User: What is the target?

Expert: It is a protein from an Oscillospiraceae bacterium containing a class 1 helix-hairpin-helix DNA-binding motif; this sequence may be just one domain.

User: Where does this 70-residue minibinder sit on it?

Target: MNVPGIGEIILEGLRDQVTVGAPSVTAASAGTTHEITQDYNSGLININTATASQLTALNGIGETKAAAIVEYREQYGDFGSVDELLNVPGIGEKTLANIRGQITV

Starting binder: DDEFDEALLNNEEERKVYKKLIKIIKELKDKLSRKELLRLIKKYLRKPFGNDPKIIKAFMILVIKFMKKQ

This is the structural model for those sequences.
């Protein structure tokens, strides 16, 4: 009756890392590099589970491209590698190179 | 009208893999969510084709079209 898929287990694990689109505005006023490095150096963004809002934190990824990433994985399934982002409209080799160090699958 | 769908696959190895994917879909579509089934298919494709995004997209187009007919 209750046979959860492997993907559901992975999704629950990512809930624990939730940074509710948080106080990035206040961080700008603080001017501390420690918090900035904690935001993107200590936690890679998983492109299979991140919300569109979370994806906009990536360099060169605005609302349109973030929505395209989410739509692609809804249509074609979770990304098998970061290179699969090249199939997303608006994401080319230069954009992928810019964000490769900030994302994971 | 879907006979040309397999034209996305240019060689015999790709077509053999596609036939295997169809069997996987038929066995598991009622047991796995669509999201997890598609993820499994991509993992299966990695062994023969690696991470080539063009090949992955071609297979996913065909797989998704087949799933819509089921």
């Amino acid at each position: 009756m209750n046979v959860p898929g492997i993907g559901e287990i992975i999704l629950e694990g990512l809930r624990d890392q939730v940074t509710v689109g948080a106080p990035s505005v206040t961080a700008a006023s603080a001017g501390t590099t420690h918090e900035i490095t904690q935001d993107y150096n200590s936690g890679l963004i998983n492109i299979n589970t991140a919300t569109a809002s979370q994806l906009t934190a990536l360099n060169g990824i605005g609302e349109t491209k973030a929505a395209a990433i989410v739509e692609y994985r809804e249509q074609y399934g979770d990304f098998g590698s970061v290179d699969e982002l090249l199939n997303v409209p608006g994401i080319g080799e230069k954009t992928l190179a810019n964000i490769r160090g900030q994302i994971t699958v | 009208d879907d006979e040309f769908d397999e034209a996305l696959l240019n060689n015999e190895e790709e077509r053999k893999v596609y036939k295997k994917l169809i069997k996987i879909i038929k066995e598991l579509k009622d047991k796995l969510s669509r999201k997890e089934l598609l993820r499994l298919i991509k993992k299966y494709l990695r062994k023969p084709f690696g991470n080539d995004p063009k090949i992955i997209k071609a297979f996913m187009i065909l797989v998704i079209k087949f799933m819509k007919k089921q």

Expert: Its second and third helices meet a helix-loop-helix stretch around the target's Tyr76, Asp78 and Glu84. All structures and binding outcomes here come from prediction, not measurement.

User: In the binder, take lysine 42 to alanine and isoleucine 64 to valine. Lys42, in helix 2, hydrogen-bonds to the target's backbone at Tyr76, Gly77 and Asp78 and salt-bridges its Glu84. Ile64, in helix 3, rests against target Tyr76. Is the binder predicted to attach better?

Expert: No, it is predicted to attach far less well, with no reliable pose. Alanine cannot make lysine's polar contacts, which probably matters more than trimming Ile64.

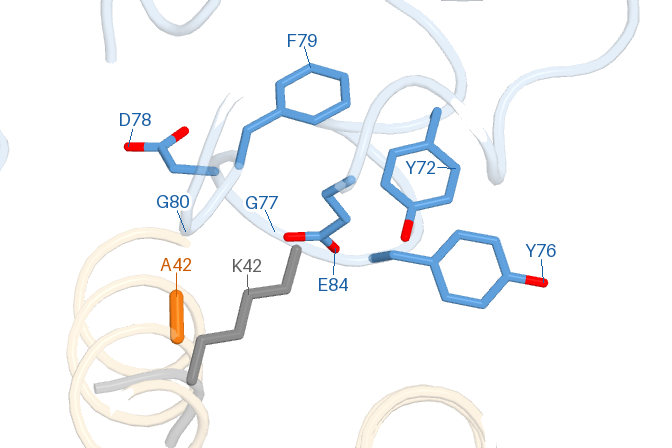
Lysine 42 to alanine, overlaid on the earlier pose near target Tyr76, Asp78 and Glu84, with the old side chain gray, the new orange and target residues blue. Each close-up shows one of several predicted models, with close polar atoms joined by dashes; the text counts only contacts that most of the models share.

User: Along helix 2, try arginine 34 to tyrosine, glutamate 36 to leucine and leucine 38 to lysine. Arg34 bonds to the target's backbone at Glu74 and Gln75, Glu36 has no stable partner, and Leu38 lies against target Tyr76 and Gly77. Would this swap improve our hit?

Expert: No, it is a large predicted setback, without a credible placement. Losing backbone bonds or putting charge into a packed spot could each be responsible.

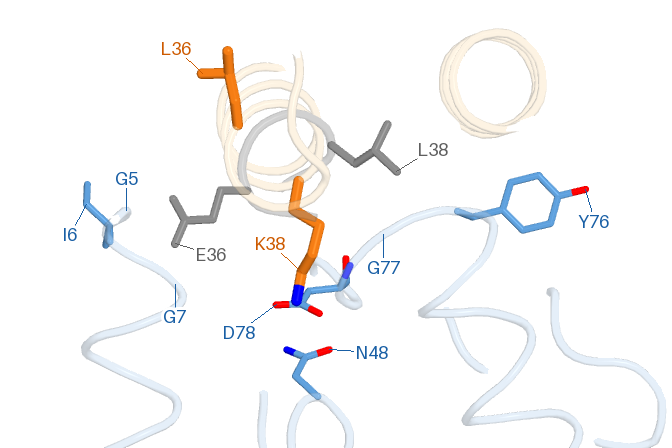
Glutamate 36 to leucine and leucine 38 to lysine, overlaid on the earlier pose near target Ile6, Tyr76 and Gly77.

User: Should I expect a boost from lysine 43 to arginine and lysine 57 to histidine? Lys43, in helix 2, has no lasting contact; Lys57, in helix 3, touches target Asn87.

Expert: Yes, a boost is predicted, making this the best design so far. Arg43 salt-bridges target Glu12 and Asp16, while His57 meets both Asn87 and Tyr76. Either gain may outweigh the lost bond from binder Arg46 to target Gly80.

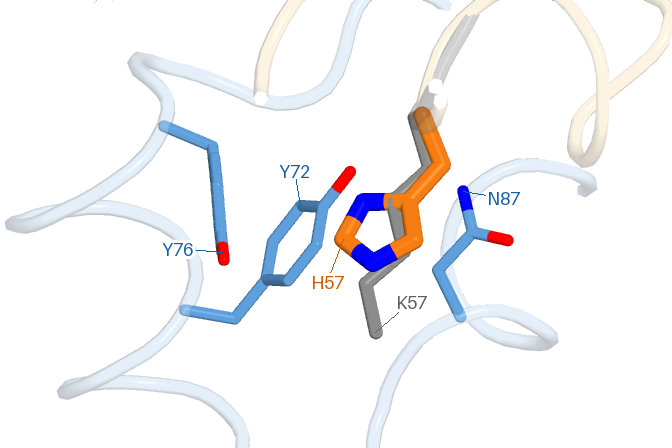
Lysine 57 to histidine near target Tyr72, Tyr76 and Asn87, with the old binder overlaid on the new pose.

User: Is lysine 42 to asparagine with isoleucine 56 to valine an improvement? Lys42 still grips the target's loop and Glu84, which Ile56 in helix 3 only grazes.

Expert: No, it is a big predicted step backward, and the pose becomes uncertain. Asparagine, like alanine, is short and neutral, suggesting position 42 needs reach and positive charge.

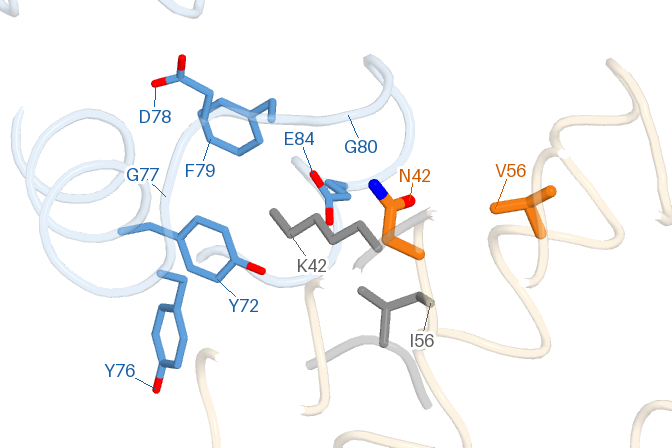
Lysine 42 to asparagine and isoleucine 56 to valine near target Asp78 and Glu84.

User: In helix 3, consider proline 53 to valine and isoleucine 64 to valine. Pro53 touches target Asp83 and Leu86 and makes a backbone bond to Asn87; Ile64 contacts target Tyr76. Is the binder expected to become less sticky?

Expert: No, it is predicted to be stickier, and both changes carry forward. Val53 keeps the backbone bond and nestles against target Asp83 and Glu84, while Val64 keeps Tyr76. Binder His57 gains a hydrogen bond to target Tyr72, so the helix may sit more snugly. Val64's success here also points to Ala42 as the first design's problem.

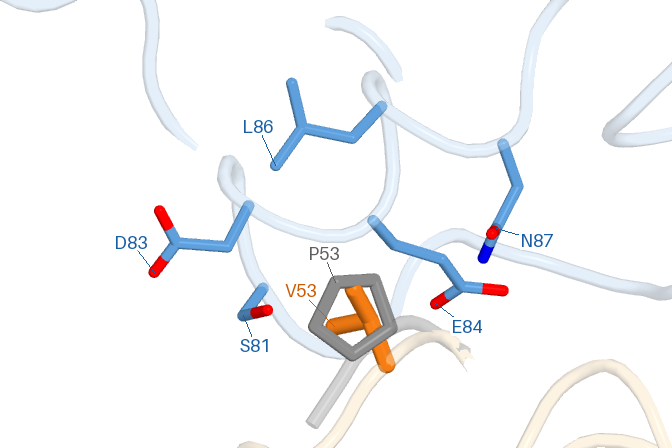
Proline 53 to valine near target Asp83, Glu84 and Asn87.

User: Would isoleucine 24 to valine, leucine 28 to tyrosine and asparagine 51 to tryptophan be expected to raise or lower binding? In helix 1, Ile24 touches target Ile6 and Ile9, and Leu28 touches Ile10. The binder's loop residue Asn51 hydrogen-bonds to target Ser81 and Asp83.

Expert: They are predicted to lower it sharply. Val24 meets target Ile6 and Ile10, Tyr28 just brushes Gly7, and Trp51 finds no regular partner. Lost hydrogen bonds or poorer hydrophobic packing could explain it.

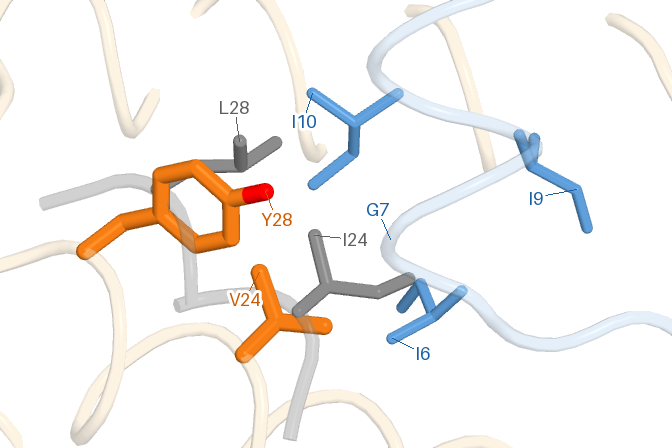
Isoleucine 24 to valine and leucine 28 to tyrosine near target Ile6, Gly7 and Ile10.

User: With lysine 47 to glutamine and asparagine 51 to aspartate, is it predicted to attach better? Lys47, ending helix 2, touches target Pro4 and salt-bridges Glu12; Asn51 bonds to target Ser81 and Asp83.

Expert: No, predicted attachment is much poorer, with no dependable pose. Glutamine gives up the charge pairing, and Asp51 might repel the target's Asp83.

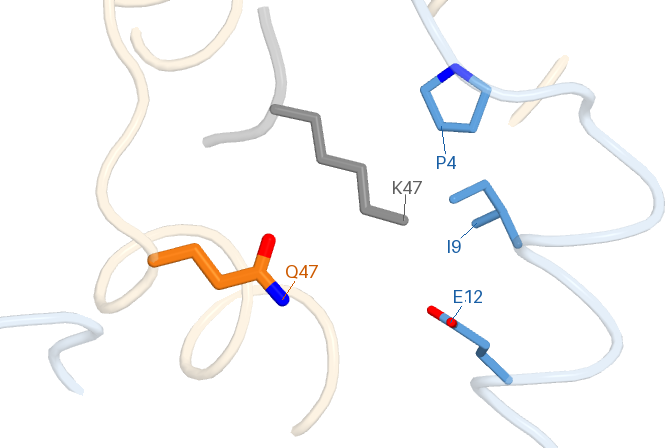
Lysine 47 to glutamine, overlaid on the earlier pose near target Pro4 and Glu12.

User: Would switching to leucine 40 to serine plus lysine 47 to leucine help? Leu40, in helix 2, lies on target Ile9 and Gly13, and Lys47 pairs with target Glu12.

Expert: No, a severe setback is predicted, and no clear placement emerges. Serine offers little hydrophobic surface and leucine no charge; either could matter.

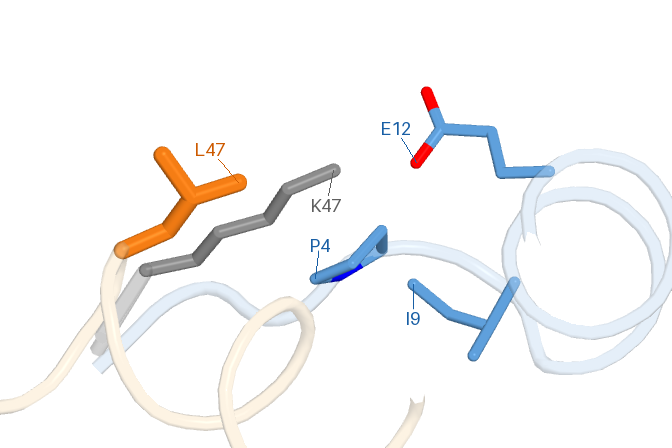
Lysine 47 to leucine, overlaid on the earlier pose near target Pro4 and Glu12.

User: Should I expect glutamate 36 to tyrosine with lysine 42 to arginine to boost binding? Glu36 now hydrogen-bonds to target Gln17, and Lys42 holds the target's loop and Glu84.

Expert: No, expect a steep decline, with no trustworthy pose. Arginine preserves reach and charge, so the bulky Tyr36 may be the cause, though this pair cannot settle that.

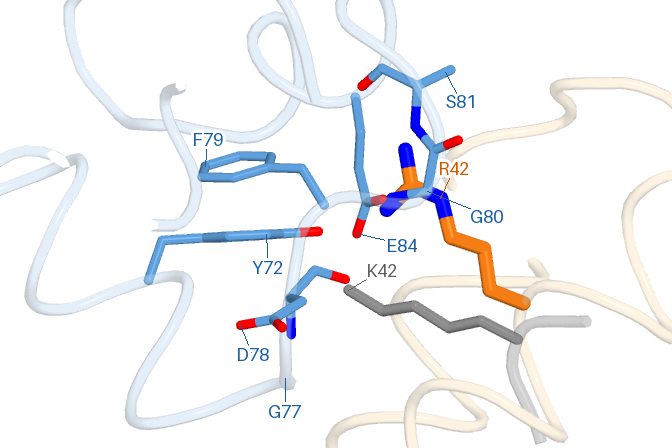
Lysine 42 to arginine, overlaid on the earlier pose near target Asp78 and Glu84.

User: Is leucine 40 to arginine with proline 48 to glutamine an improvement? Leu40 covers target Ile9 and Gly13; Pro48, in a loop, touches target Met1.

Expert: No, predicted binding is on par, so the best design so far stays. The pose shifts, neither new residue holds a contact, and binder Arg43 and Lys47 lose their salt bridges. Those contacts appear dispensable.

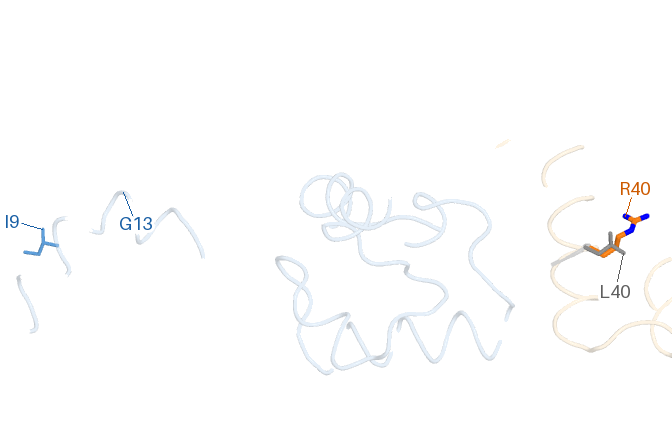
Leucine 40 to arginine near target Ile9 and Gly13.

User: Is arginine 43 to tryptophan with lysine 47 to arginine expected to make it less sticky? The old residues pair with target Asp16 and Glu12, respectively.

Expert: Yes, far less sticky in the prediction, with no settled pose. Tryptophan's bulk might fit poorly, but Arg47 could also contribute.

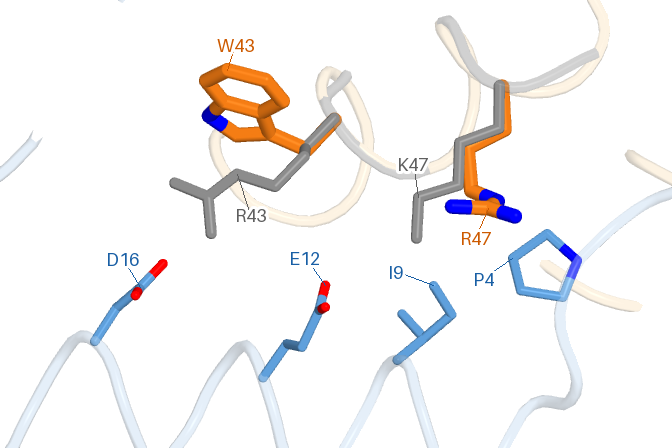
Arginine 43 to tryptophan and lysine 47 to arginine, overlaid on the earlier pose near target Glu12 and Asp16.

User: Would lysine 47 to arginine with aspartate 52 to serine be expected to raise or lower binding? Lys47 meets target Pro4 and Glu12; the loop's Asp52 has no consistent partner.

Expert: The pair is predicted to lower it greatly, with no convincing pose. Charge alone may not suffice at 47, or Asp52 may support the binder's own loop.

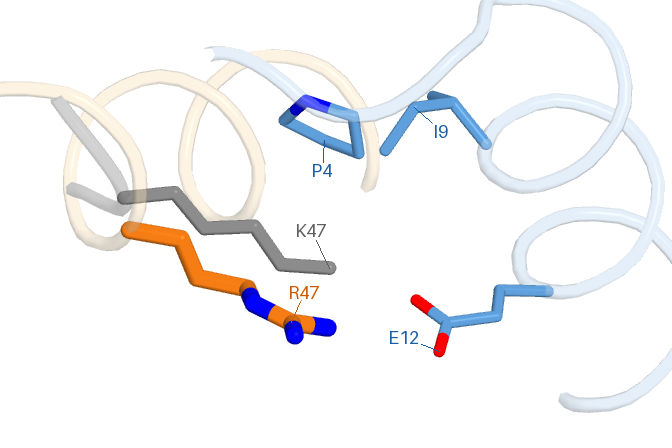
Lysine 47 to arginine, overlaid on the earlier pose near target Pro4 and Glu12.

User: Is it expected to attach better with glutamate 27 to arginine, arginine 43 to lysine and isoleucine 61 to threonine? Glu27, in helix 1, touches target Ile10, Arg43 pairs with Asp16, and Ile61, in helix 3, contacts Tyr76.

Expert: No, it is predicted to attach about as before, so these changes are dropped. Arg27 keeps target Ile10, Lys43 takes over Glu12 from binder Lys47, and Thr61 only skims Tyr76. Small gains and losses may cancel.

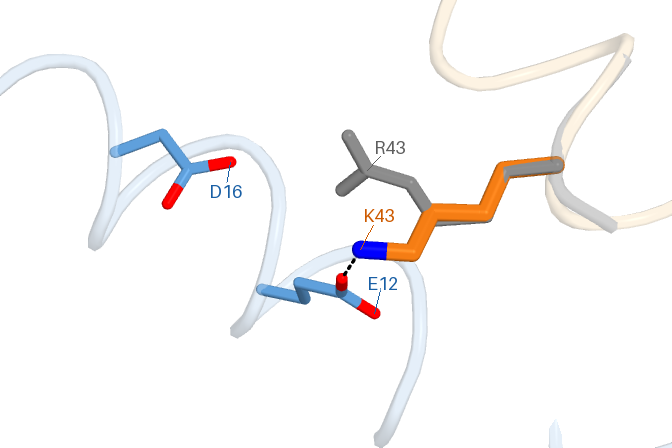
Arginine 43 to lysine near target Glu12 and Asp16.

User: Would adopting lysine 47 to tyrosine and asparagine 51 to arginine improve things? Lys47 contacts target Pro4 and Glu12, and Asn51 bonds to Ser81 and Asp83.

Expert: No, it is a major predicted setback, lacking a reliable pose. Both replacements are larger and may fit badly around the end of helix 2.

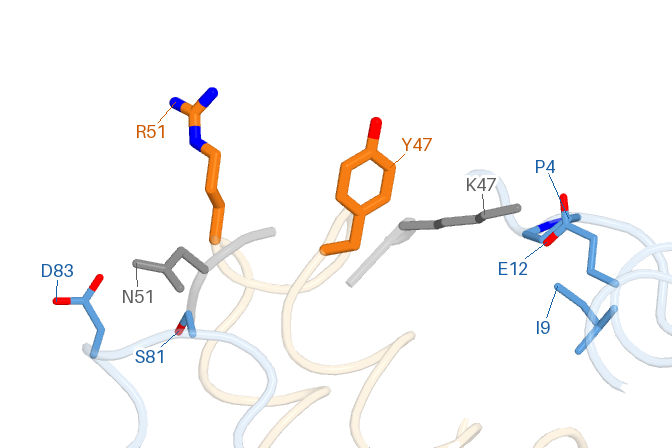
Lysine 47 to tyrosine and asparagine 51 to arginine, overlaid on the earlier pose near target Glu12, Ser81 and Asp83.

User: Should I expect a boost from glutamate 3 to tyrosine, glutamate 27 to arginine and lysine 42 to arginine? Glu3, in the opening loop, has no stable contact, Glu27 touches target Ile10, and Lys42 grips the target's loop and Glu84.

Expert: Yes, a boost is predicted, and all three carry forward. Arg42 keeps all of lysine's contacts, making Tyr36 the likelier culprit earlier. Tyr3 and Arg27 have no firm partners, so contacts don't explain the gain; removing two negative charges might suit this acidic site.

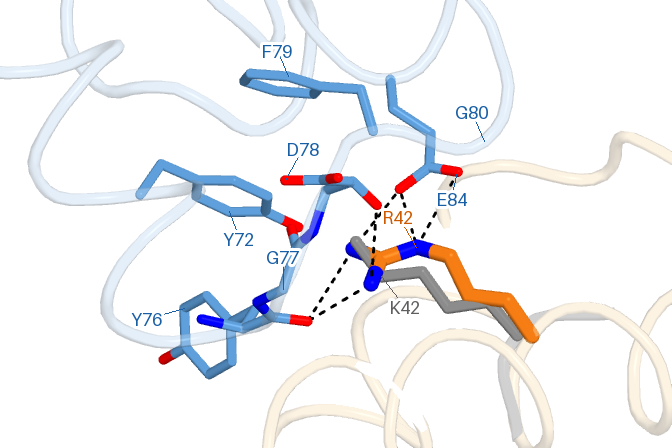
Lysine 42 to arginine near target Tyr76, Asp78 and Glu84.

User: Is leucine 28 to asparagine with aspartate 52 to glutamine an improvement? Neither old residue, in helix 1 or the loop, now holds a target contact.

Expert: No, predicted binding takes a large step backward, with no credible pose. Interface contacts don't explain this; the binder's own fold may suffer.

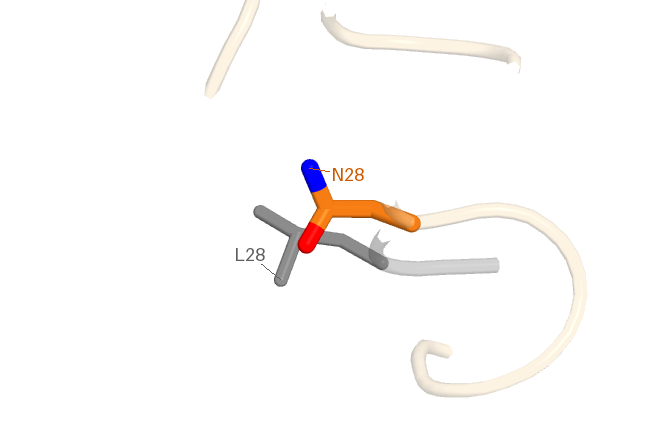
Leucine 28 to asparagine, overlaid on the earlier pose with no target residue nearby.

User: Which design is best overall?

Expert: The one carrying Tyr3, Arg27, Arg42, Arg43, Val53, His57 and Val64. It is predicted to bind far better than the start, with a confidently modelled interface.

Final binder: DDYFDEALLNNEEERKVYKKLIKIIKRLKDKLSRKELLRLIRRYLRKPFGNDVKIIHAFMILVVKFMKKQ

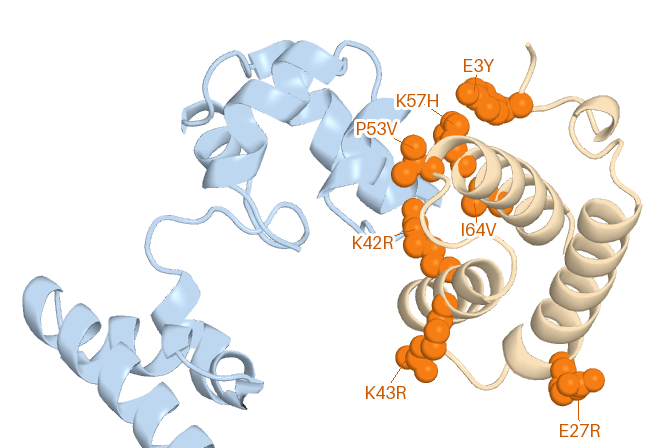
The final complex, with the target pale blue, the binder pale orange and changed side chains as orange spheres.

User: What does this target want from a binder?

Expert: The predictions favor long, positive side chains on helix 2: lysine or arginine at 42 for the target's loop backbone and Glu84, Arg34 for its backbone at Glu74 and Gln75, and Lys35 and Arg39 for its Asp78. They favor hydrophobic Leu38, Met60, Ile61 and Val64 around target Tyr76, with His57 reaching Tyr72 and Val53 beside Asp83, Glu84 and Asn87.

They disfavor short, neutral residues at 42. Every design replacing binder Leu28, Glu36, Lys47, Asn51 or Asp52 also fares far worse in prediction, so these are best left alone, although none is ever changed by itself.